# A minibinder against single-stranded DNA-binding protein

A phenylalanine projects from a strand of the target, and the starting binder gathers several nonpolar side chains around its ring. The target is single-stranded DNA-binding protein from Flavobacteriia, and the binder is a 78-residue minibinder. Every structure and effect here is computed, and none is confirmed by experiment.

Target sequence: MNGTLNKVILIGRMGDVVKLTYFSEGNCIGQFPLATDDEYTNRATNERISSTEWHTVIVRNKLAELVEKYTHKGDLIYVEGRIKTRKWQTEDGVMRQTTEIHASDVTFLPNPKRDGQPKPALKTAESKAPEPPVSTEPPF

Starting binder: HRYRLLEVRLRKRQPRGLGERIARRMYRRLGRRARSFRAFEPDPDNFDIELEVEEEEADEILEEMAEIVLDVLGEHSQ

Structure prediction before any mutation:
């Protein structure tokens, strides 16, 4: 029985920093947009065609933490993974779908201005014991 | 029955209101299956959601929580 193949390989630039969500028992999911650019000349019209394709990349666990630690907006990154399409519904009841690249491997590519630099430190507000938030909607 | 505490933490680097939207979606889809549900900011950098659920359902609900996070993130990216 022949199997199928679901493999994606991309090199592109991060459109934003990775958004991390942590779950119980150490699970972590990260998401970031990745841009790939394509440019060619149409020989029939002699027009130069340029386009940008946006990909939603999902990273998990160690990969998510590595991406968060070593990358910034605009960084060039190699991503290898598989395509998964998820369906979801907007607040208005419209069904939509998002095609995601679920990464199995990433490689951080050279960035002459920031190669080897740690993520810039952001000003950290002092902690206080938080009061339970009062939600404007559920859970009540 | 035995209960398990399930937790989700979002870093504040997320867009404004994202945590609240995720919490509302989780409450709507999972609230009937939780003994307790809390959404709060434990510190200026984080937004947390906590559910107490029956142990028997905990693994399934955790998977549903992850799907809800991805759904809302997909909605934001669109």
């Amino acid at each position: 029985m022949n199997g199928t193949l679901n493999k994606v390989i991309l090199i592109g630039r991060m459109g934003d920093v990775v958004k991390l969500t942590y779950f119980s028992e150490g699970n972590c999911i990260g998401q970031f947009p990745l841009a790939t650019d394509d440019e060619y000349t149409n020989r029939a019209t002699n027009e130069r065609i340029s386009s940008t394709e946006w990909h939603t990349v999902i990273v998990r666990n160690k990969l998510a933490e590595l991406v968060e630690k070593y990358t910034h907006k605009g960084d060039l990154i190699y991503v290898e993974g598989r395509i998964k399409t998820r369906k979801w519904q907007t607040e208005d009841g419209v069904m939509r779908q998002t095609t995601e690249i679920h990464a199995s491997d990433v490689t951080f590519l050279p960035n002459p201005k920031r190669d080897g630099q740690p993520k810039p430190a952001l000003k950290t507000a002092e902690s206080k014991a938080p009061e339970p938030p009062v939600s404007t909607e559920p859970p009540f | 029955h035995r209960y398990r505490l399930l937790e989700v933490r979002l870093r504040k680097r997320q867009p404004r209101g994202l945590g609240e939207r995720i919490a509302r979606r989780m409450y709507r889809r999972l609230g009937r299956r939780a003994r307790s549900f809390r959404a709060f900011e434990p510190d200026p950098d984080n937004f947390d959601i906590e559910l107490e659920v029956e142990e028997e359902e905990a693994d399934e609900i955790l998977e549903e929580m992850a799907e809800i996070v991805l759904d809302v993130l997909g909605e934001h990216s669109q």

The binder's first strand pairs with the backbone of target Tyr22 and Ser24, while its second helix runs from target Phe23 to Arg86 and Trp88. Each step changes the reference, meaning the best binder so far, and is compared with it.

## The paired strand and the helix beside it

Is V8A bad news for binding? No, good news: predicted binding rises. Binder Val8 rests against target Phe23, and Ala8 keeps that contact with less bulk, which may let the strand settle more comfortably. Elsewhere, binder Arg28 gains a salt bridge to target Glu91. V8A is carried forward in the new reference.

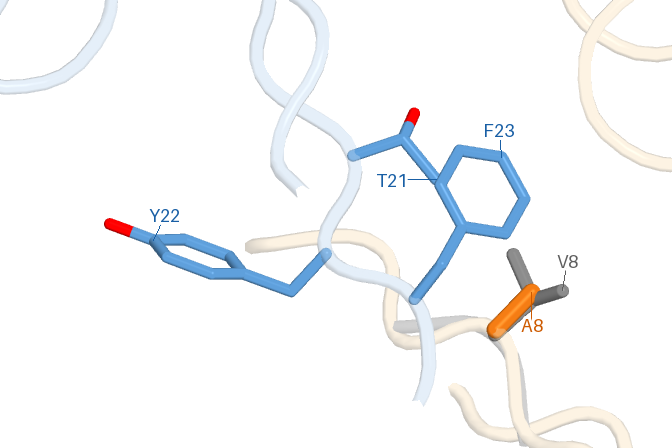
V8A beside target Thr21, Tyr22 and Phe23, with the old side chain gray, the new one orange and target residues blue. In every panel, a dashed line is a polar contact in that particular model; the text counts only contacts that most of the models share.

Do R13N and L73K strengthen or weaken the complex? Neither, by prediction, so the reference stays. Binder Arg13 only grazes target Glu68, whereas Asn13 lies against target Lys19 and hydrogen-bonds to it. Binder position 73 trades packing against target Gln31 for a hydrogen bond to the Lys19 backbone. The gains and losses may cancel.

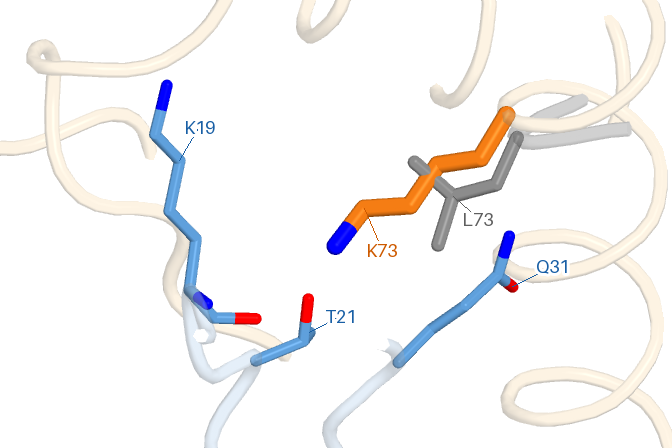
L73K with target Lys19, Thr21 and Gln31.

What are R28I and L70F likely to do to binding? They are expected to diminish it, and neither is kept. Binder Phe70 reaches target Ile29 and Ile58 but lacks the leucine's backbone hydrogen bond to target Arg86. Uncharged binder Ile28 gives up the salt bridge to target Glu91. Either polar loss could outweigh the added packing.

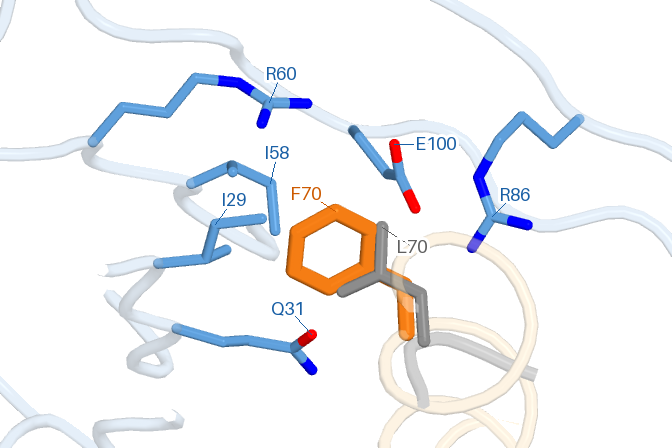
L70F among target Ile29, Ile58 and Arg86.

Briefly: L6S and binding? It greatly impairs predicted binding and is dropped. Binder Leu6 hardly meets target Ser24, yet with serine the pose shifts and position 6 pairs with the backbone of target Tyr22. Binder Glu7 loses its hydrogen bonds to Ser24, and binder Arg4 its salt bridge to target Glu25. Leucine may help hold the strand in register.

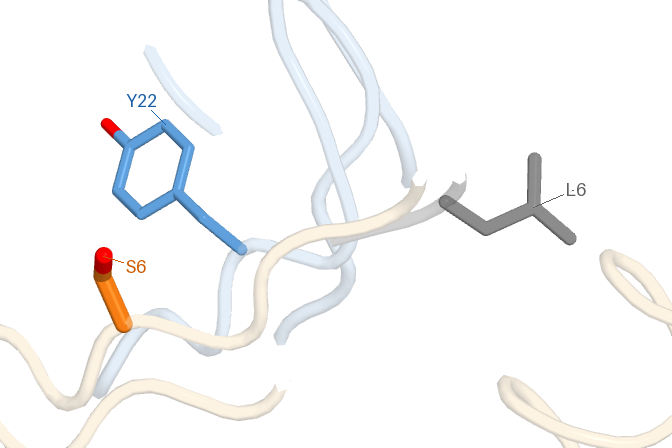
L6S near target Tyr22, with the old binder laid onto the new pose.

Are L10P and E75R bad news for binding? No, the prediction is neutral, and the reference stands. Binder Pro10 touches target Thr21 as leucine does. Binder Arg75 gives up the glutamate's contacts with target Trp88, Thr90 and the Glu91 backbone, which suggests that these are dispensable or offset elsewhere.

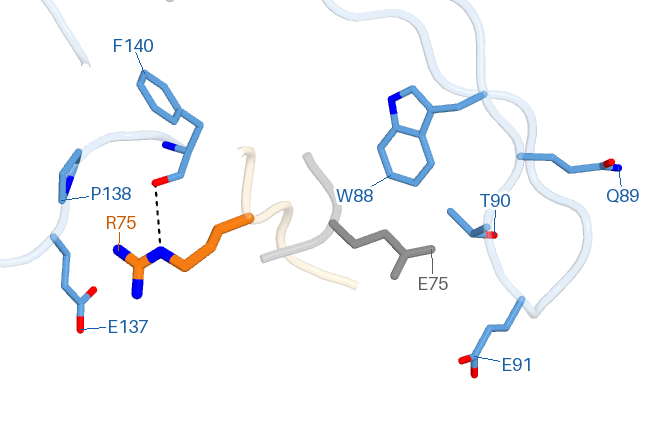
E75R with target Trp88, Thr90, Glu91 and Phe140.

## Around target Phe23 and Trp88

Does A8Y strengthen or weaken the complex? It weakens the modelled complex sharply, so alanine stays. Binder Tyr8 adds target Thr21 to the existing Phe23 contact, while binder Leu70 stops packing against target Arg86. A large ring here probably crowds the interface, so more contact need not mean a better fit.

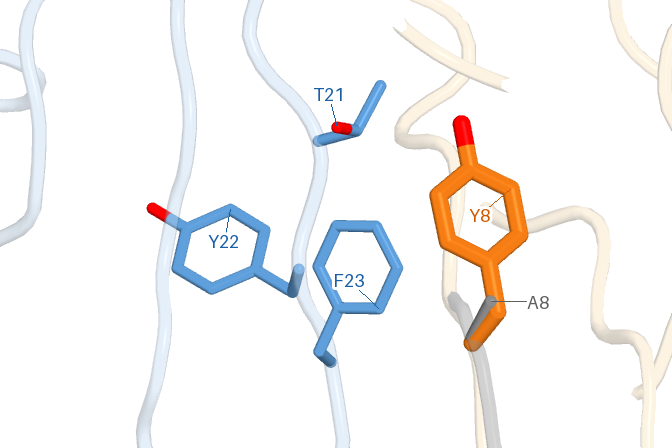
A8Y beside target Thr21, Tyr22 and Phe23, with the old binder laid onto the new pose.

What are R9I and L62F likely to do? They diminish predicted binding and are set aside. Binder Ile9 preserves the backbone pairing with target Tyr22. Binder Phe62 keeps the leucine's contact with target Phe23 and adds Asn27, but binder Ala66 loses touch with Phe23. The added bulk may disturb packing, though the loss of binder Arg9 could also matter.

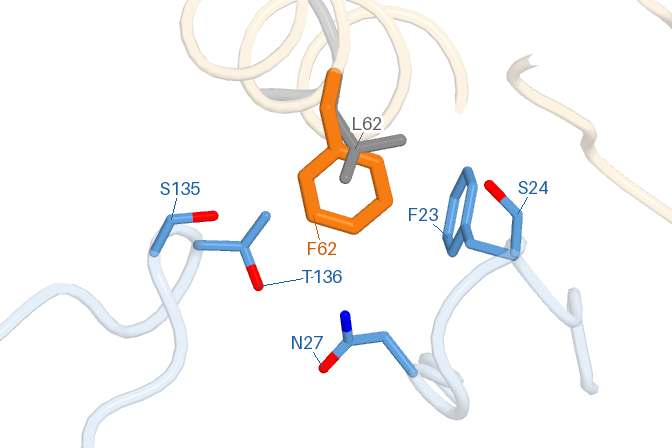
L62F with target Phe23, Ser24 and Asn27.

In short: A8W with E75L, and binding? The pair severely impairs it in the prediction and is discarded. No reliable arrangement emerges, so new contacts cannot be read. In the reference, binder Ala8 meets target Phe23 and binder Glu75 meets target Trp88. Given the tyrosine result, crowding by tryptophan is the likelier cause.

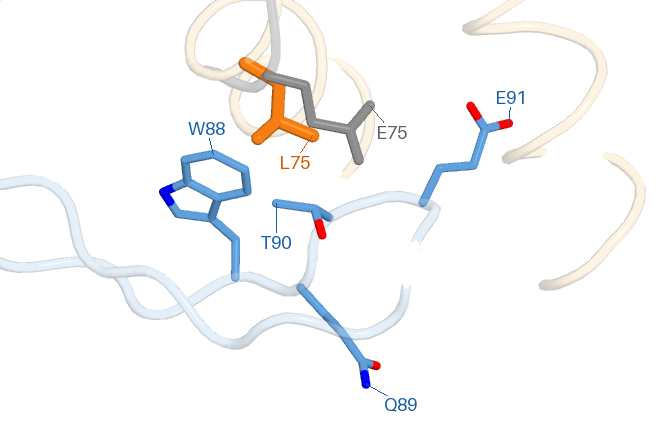
E75L near target Trp88, Thr90 and Glu91, with the variant laid onto the earlier design's pose.

Are R9H and D71L bad news? Yes, predicted binding suffers badly, and the reference holds. The variant cannot be placed with confidence. In the reference, binder Arg9 pairs with target Tyr22, and binder Asp71 forms a salt bridge to target Arg86 while touching Trp88. Leucine cannot supply that charge, a plausible cost that this step does not separate from R9H.

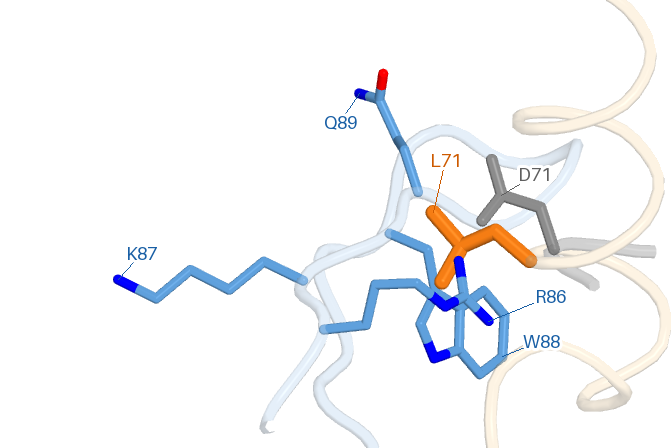
D71L near target Arg86 and Trp88, with the variant laid onto the earlier design's pose.

Do A8Y and L73H strengthen or weaken the complex? They weaken it greatly by prediction, leaving no dependable pose, and are not kept. The changes replace binder Ala8 against target Phe23 and binder Leu73 against target Gln31. Since A8Y alone is very costly, little can be concluded about the histidine.

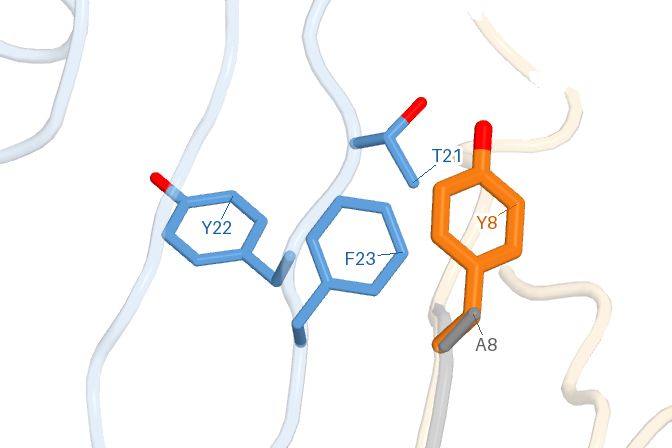
A8Y near target Thr21, Tyr22 and Phe23, with the variant laid onto the earlier design's pose.

What is E75I likely to do to binding? Likely nothing, the prediction says, so the reference is unchanged. Binder Ile75 still lies against target Trp88 and Thr90 but loses the glutamate's hydrogen bond to the Glu91 backbone. Binder Arg28 also loses its salt bridge, while binder Arg25 gains a hydrogen bond to the backbone of target Gln89, perhaps compensating.

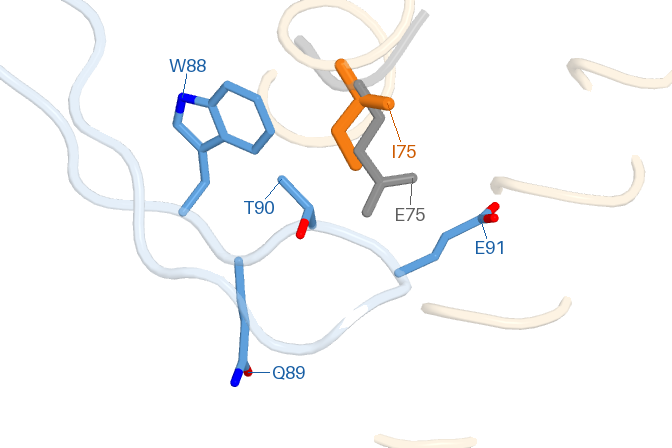
E75I with target Trp88, Gln89, Thr90 and Glu91.

Briefly: L10F with L62M, and binding? No real effect is predicted, and neither is adopted. Binder Phe10 maintains the contact with target Thr21. Binder Met62 only brushes target Phe23, where leucine packs against it. Both positions seem to allow some variety among nonpolar side chains.

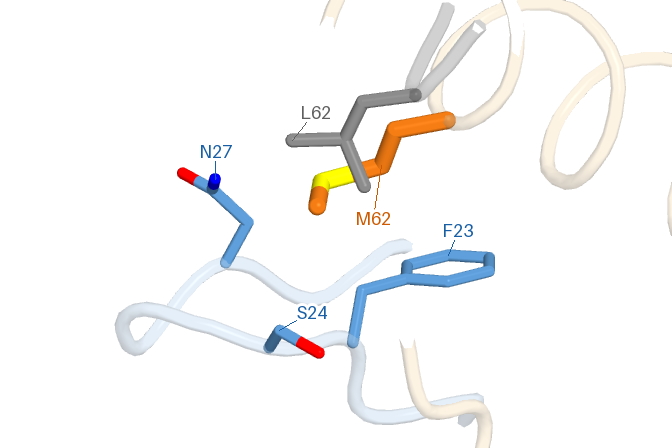
L62M with target Phe23, Ser24 and Asn27.

## The strand edge and the sheet beneath the helix

Are L6K and G74M bad news for binding? Yes, computed binding suffers, and both are dropped. Binder Met74 reaches target Gln31, Thr56 and Trp88, where glycine makes almost no contact. However, the pose shifts: binder Lys6 pairs with target Tyr22, and the links from binder Arg4 and Glu7 to target Glu25 and Ser24 disappear. The resemblance to L6S points toward position 6 without proving it responsible.

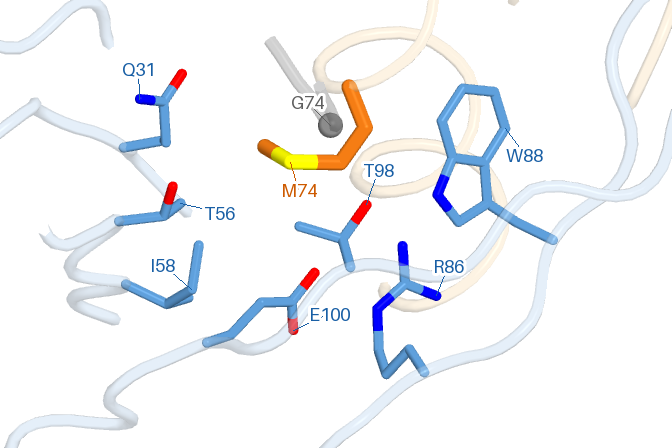
G74M among target Gln31, Thr56 and Trp88.

Do A8I and R9L strengthen or weaken the complex? They weaken the modelled complex a great deal, so the reference remains. Binder Ile8 still touches target Phe23, and binder Leu9 still pairs with target Tyr22. The contacts do not explain the drop, although branched isoleucine fits the pattern of residues larger than alanine faring worse at position 8.

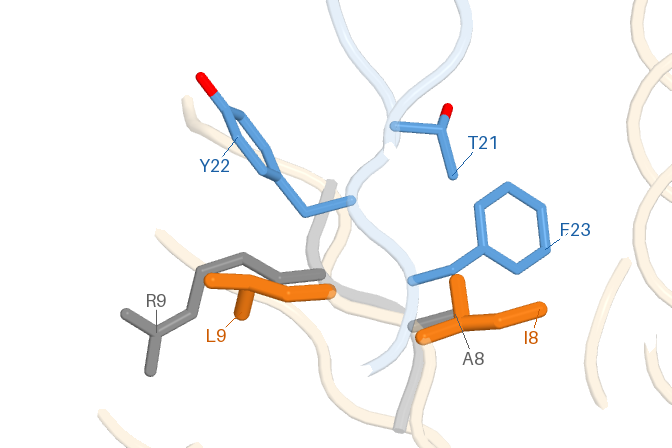
A8I and R9L beside target Thr21, Tyr22 and Phe23.

What are R11L and A66E likely to do to binding? They are predicted to enhance it, and both enter the reference. Binder Leu11 keeps the arginine's contact with target Tyr22 and adds packing and a backbone hydrogen bond with target Leu20, extending the strand pairing. Binder Glu66 touches target Phe23 as alanine does, but also reaches target Ile29, hydrogen-bonds to Asn27 and forms a salt bridge with Arg60. Glutamate seems suited to a nonpolar patch with a positive rim, though either change could account for the gain.

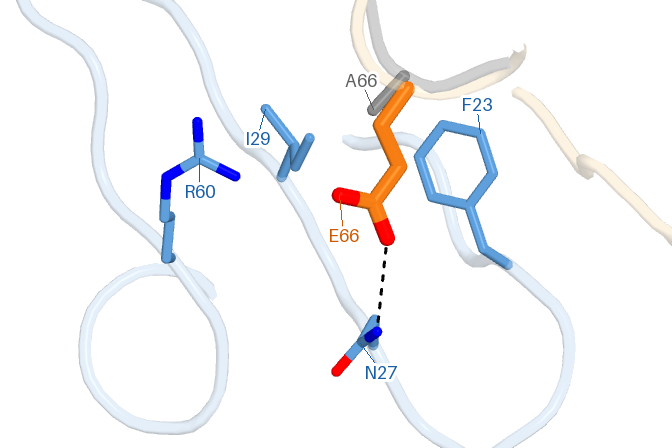
A66E with target Phe23, Asn27, Ile29 and Arg60.

In short: R9E with Q78M, and binding? The pair heavily impairs predicted binding and is left behind. Binder Met78 finds target Arg96, where glutamine only skims the target's tail. But the pose shifts, binder position 9 loses its pairing with target Tyr22, and the strand's links to target Ser24 and Glu25 break. Reversing the charge at position 9 may unsettle the strand.

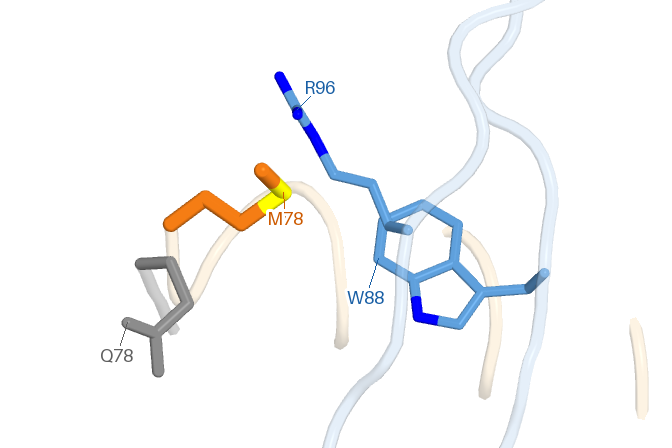
Q78M with target Trp88 and Arg96.

Are G74N and S77Q bad news for binding? No, good news: predicted binding rises, and both are kept. Where glycine scarcely reaches the target, binder Asn74 sits against target Trp88 and Thr98 and hydrogen-bonds to Glu100. Binder position 77 exchanges contact with target Phe140 for a hydrogen bond to Gln31. Amides appear to suit this partly polar surface, even though binder Leu70 loses its backbone hydrogen bond to target Arg86. Neither change is tested alone.

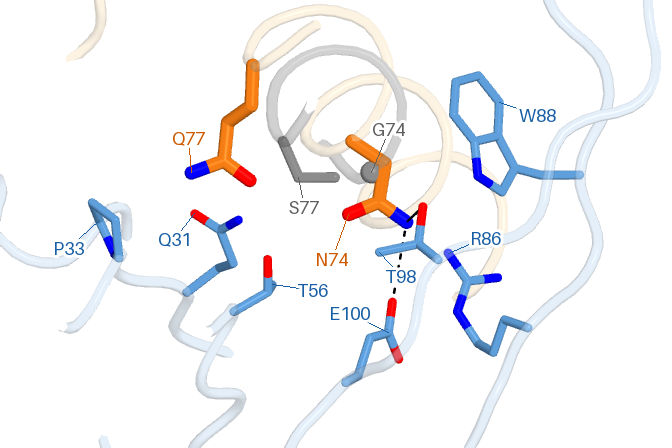
G74N and S77Q among target Gln31, Trp88, Thr98 and Glu100.

## The whole interface

The best design overall carries V8A, R11L, A66E, G74N and S77Q. It ranks far above the start in predicted binding, and its interface is modelled with confidence.

Final binder: HRYRLLEARLLKRQPRGLGERIARRMYRRLGRRARSFRAFEPDPDNFDIELEVEEEEADEILEEMEEIVLDVLNEHQQ

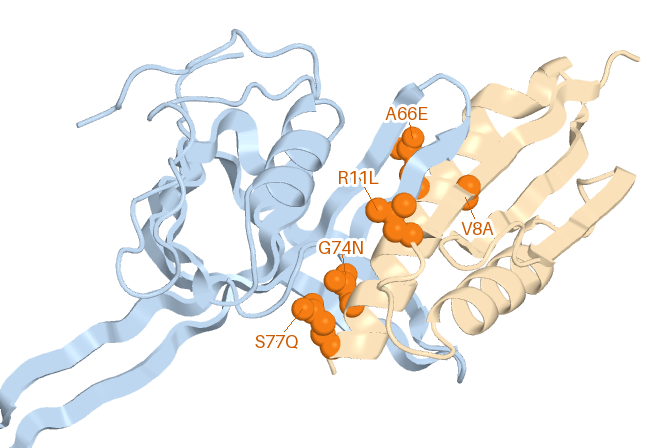
The final complex, with the target pale blue, the binder pale orange and side chains that differ from the start as orange spheres.

The predictions favor a binder strand paired with the backbone of target Leu20, Tyr22 and Ser24, with a small alanine at position 8 facing target Phe23. They also favor binder Leu6 and, on evidence from paired changes only, Arg9 and Leu11.

Along the helix, the favored design sets nonpolar Leu62 and Val69 against target Phe23. Its acidic Glu66 meets target Arg60, and its Glu67 and Asp71 meet target Arg86. Amides at binder positions 74 and 77 hydrogen-bond to target Glu100 and Gln31, while arginines on the first helix engage target Glu91. Binder positions 10 and 75 appear tolerant.

The predictions argue most clearly against bulk at binder position 8 and changes that shift the strand's register. More tentatively, they discourage replacing binder Arg9 or trading the salt bridges of binder Arg28 and Asp71 for nonpolar side chains.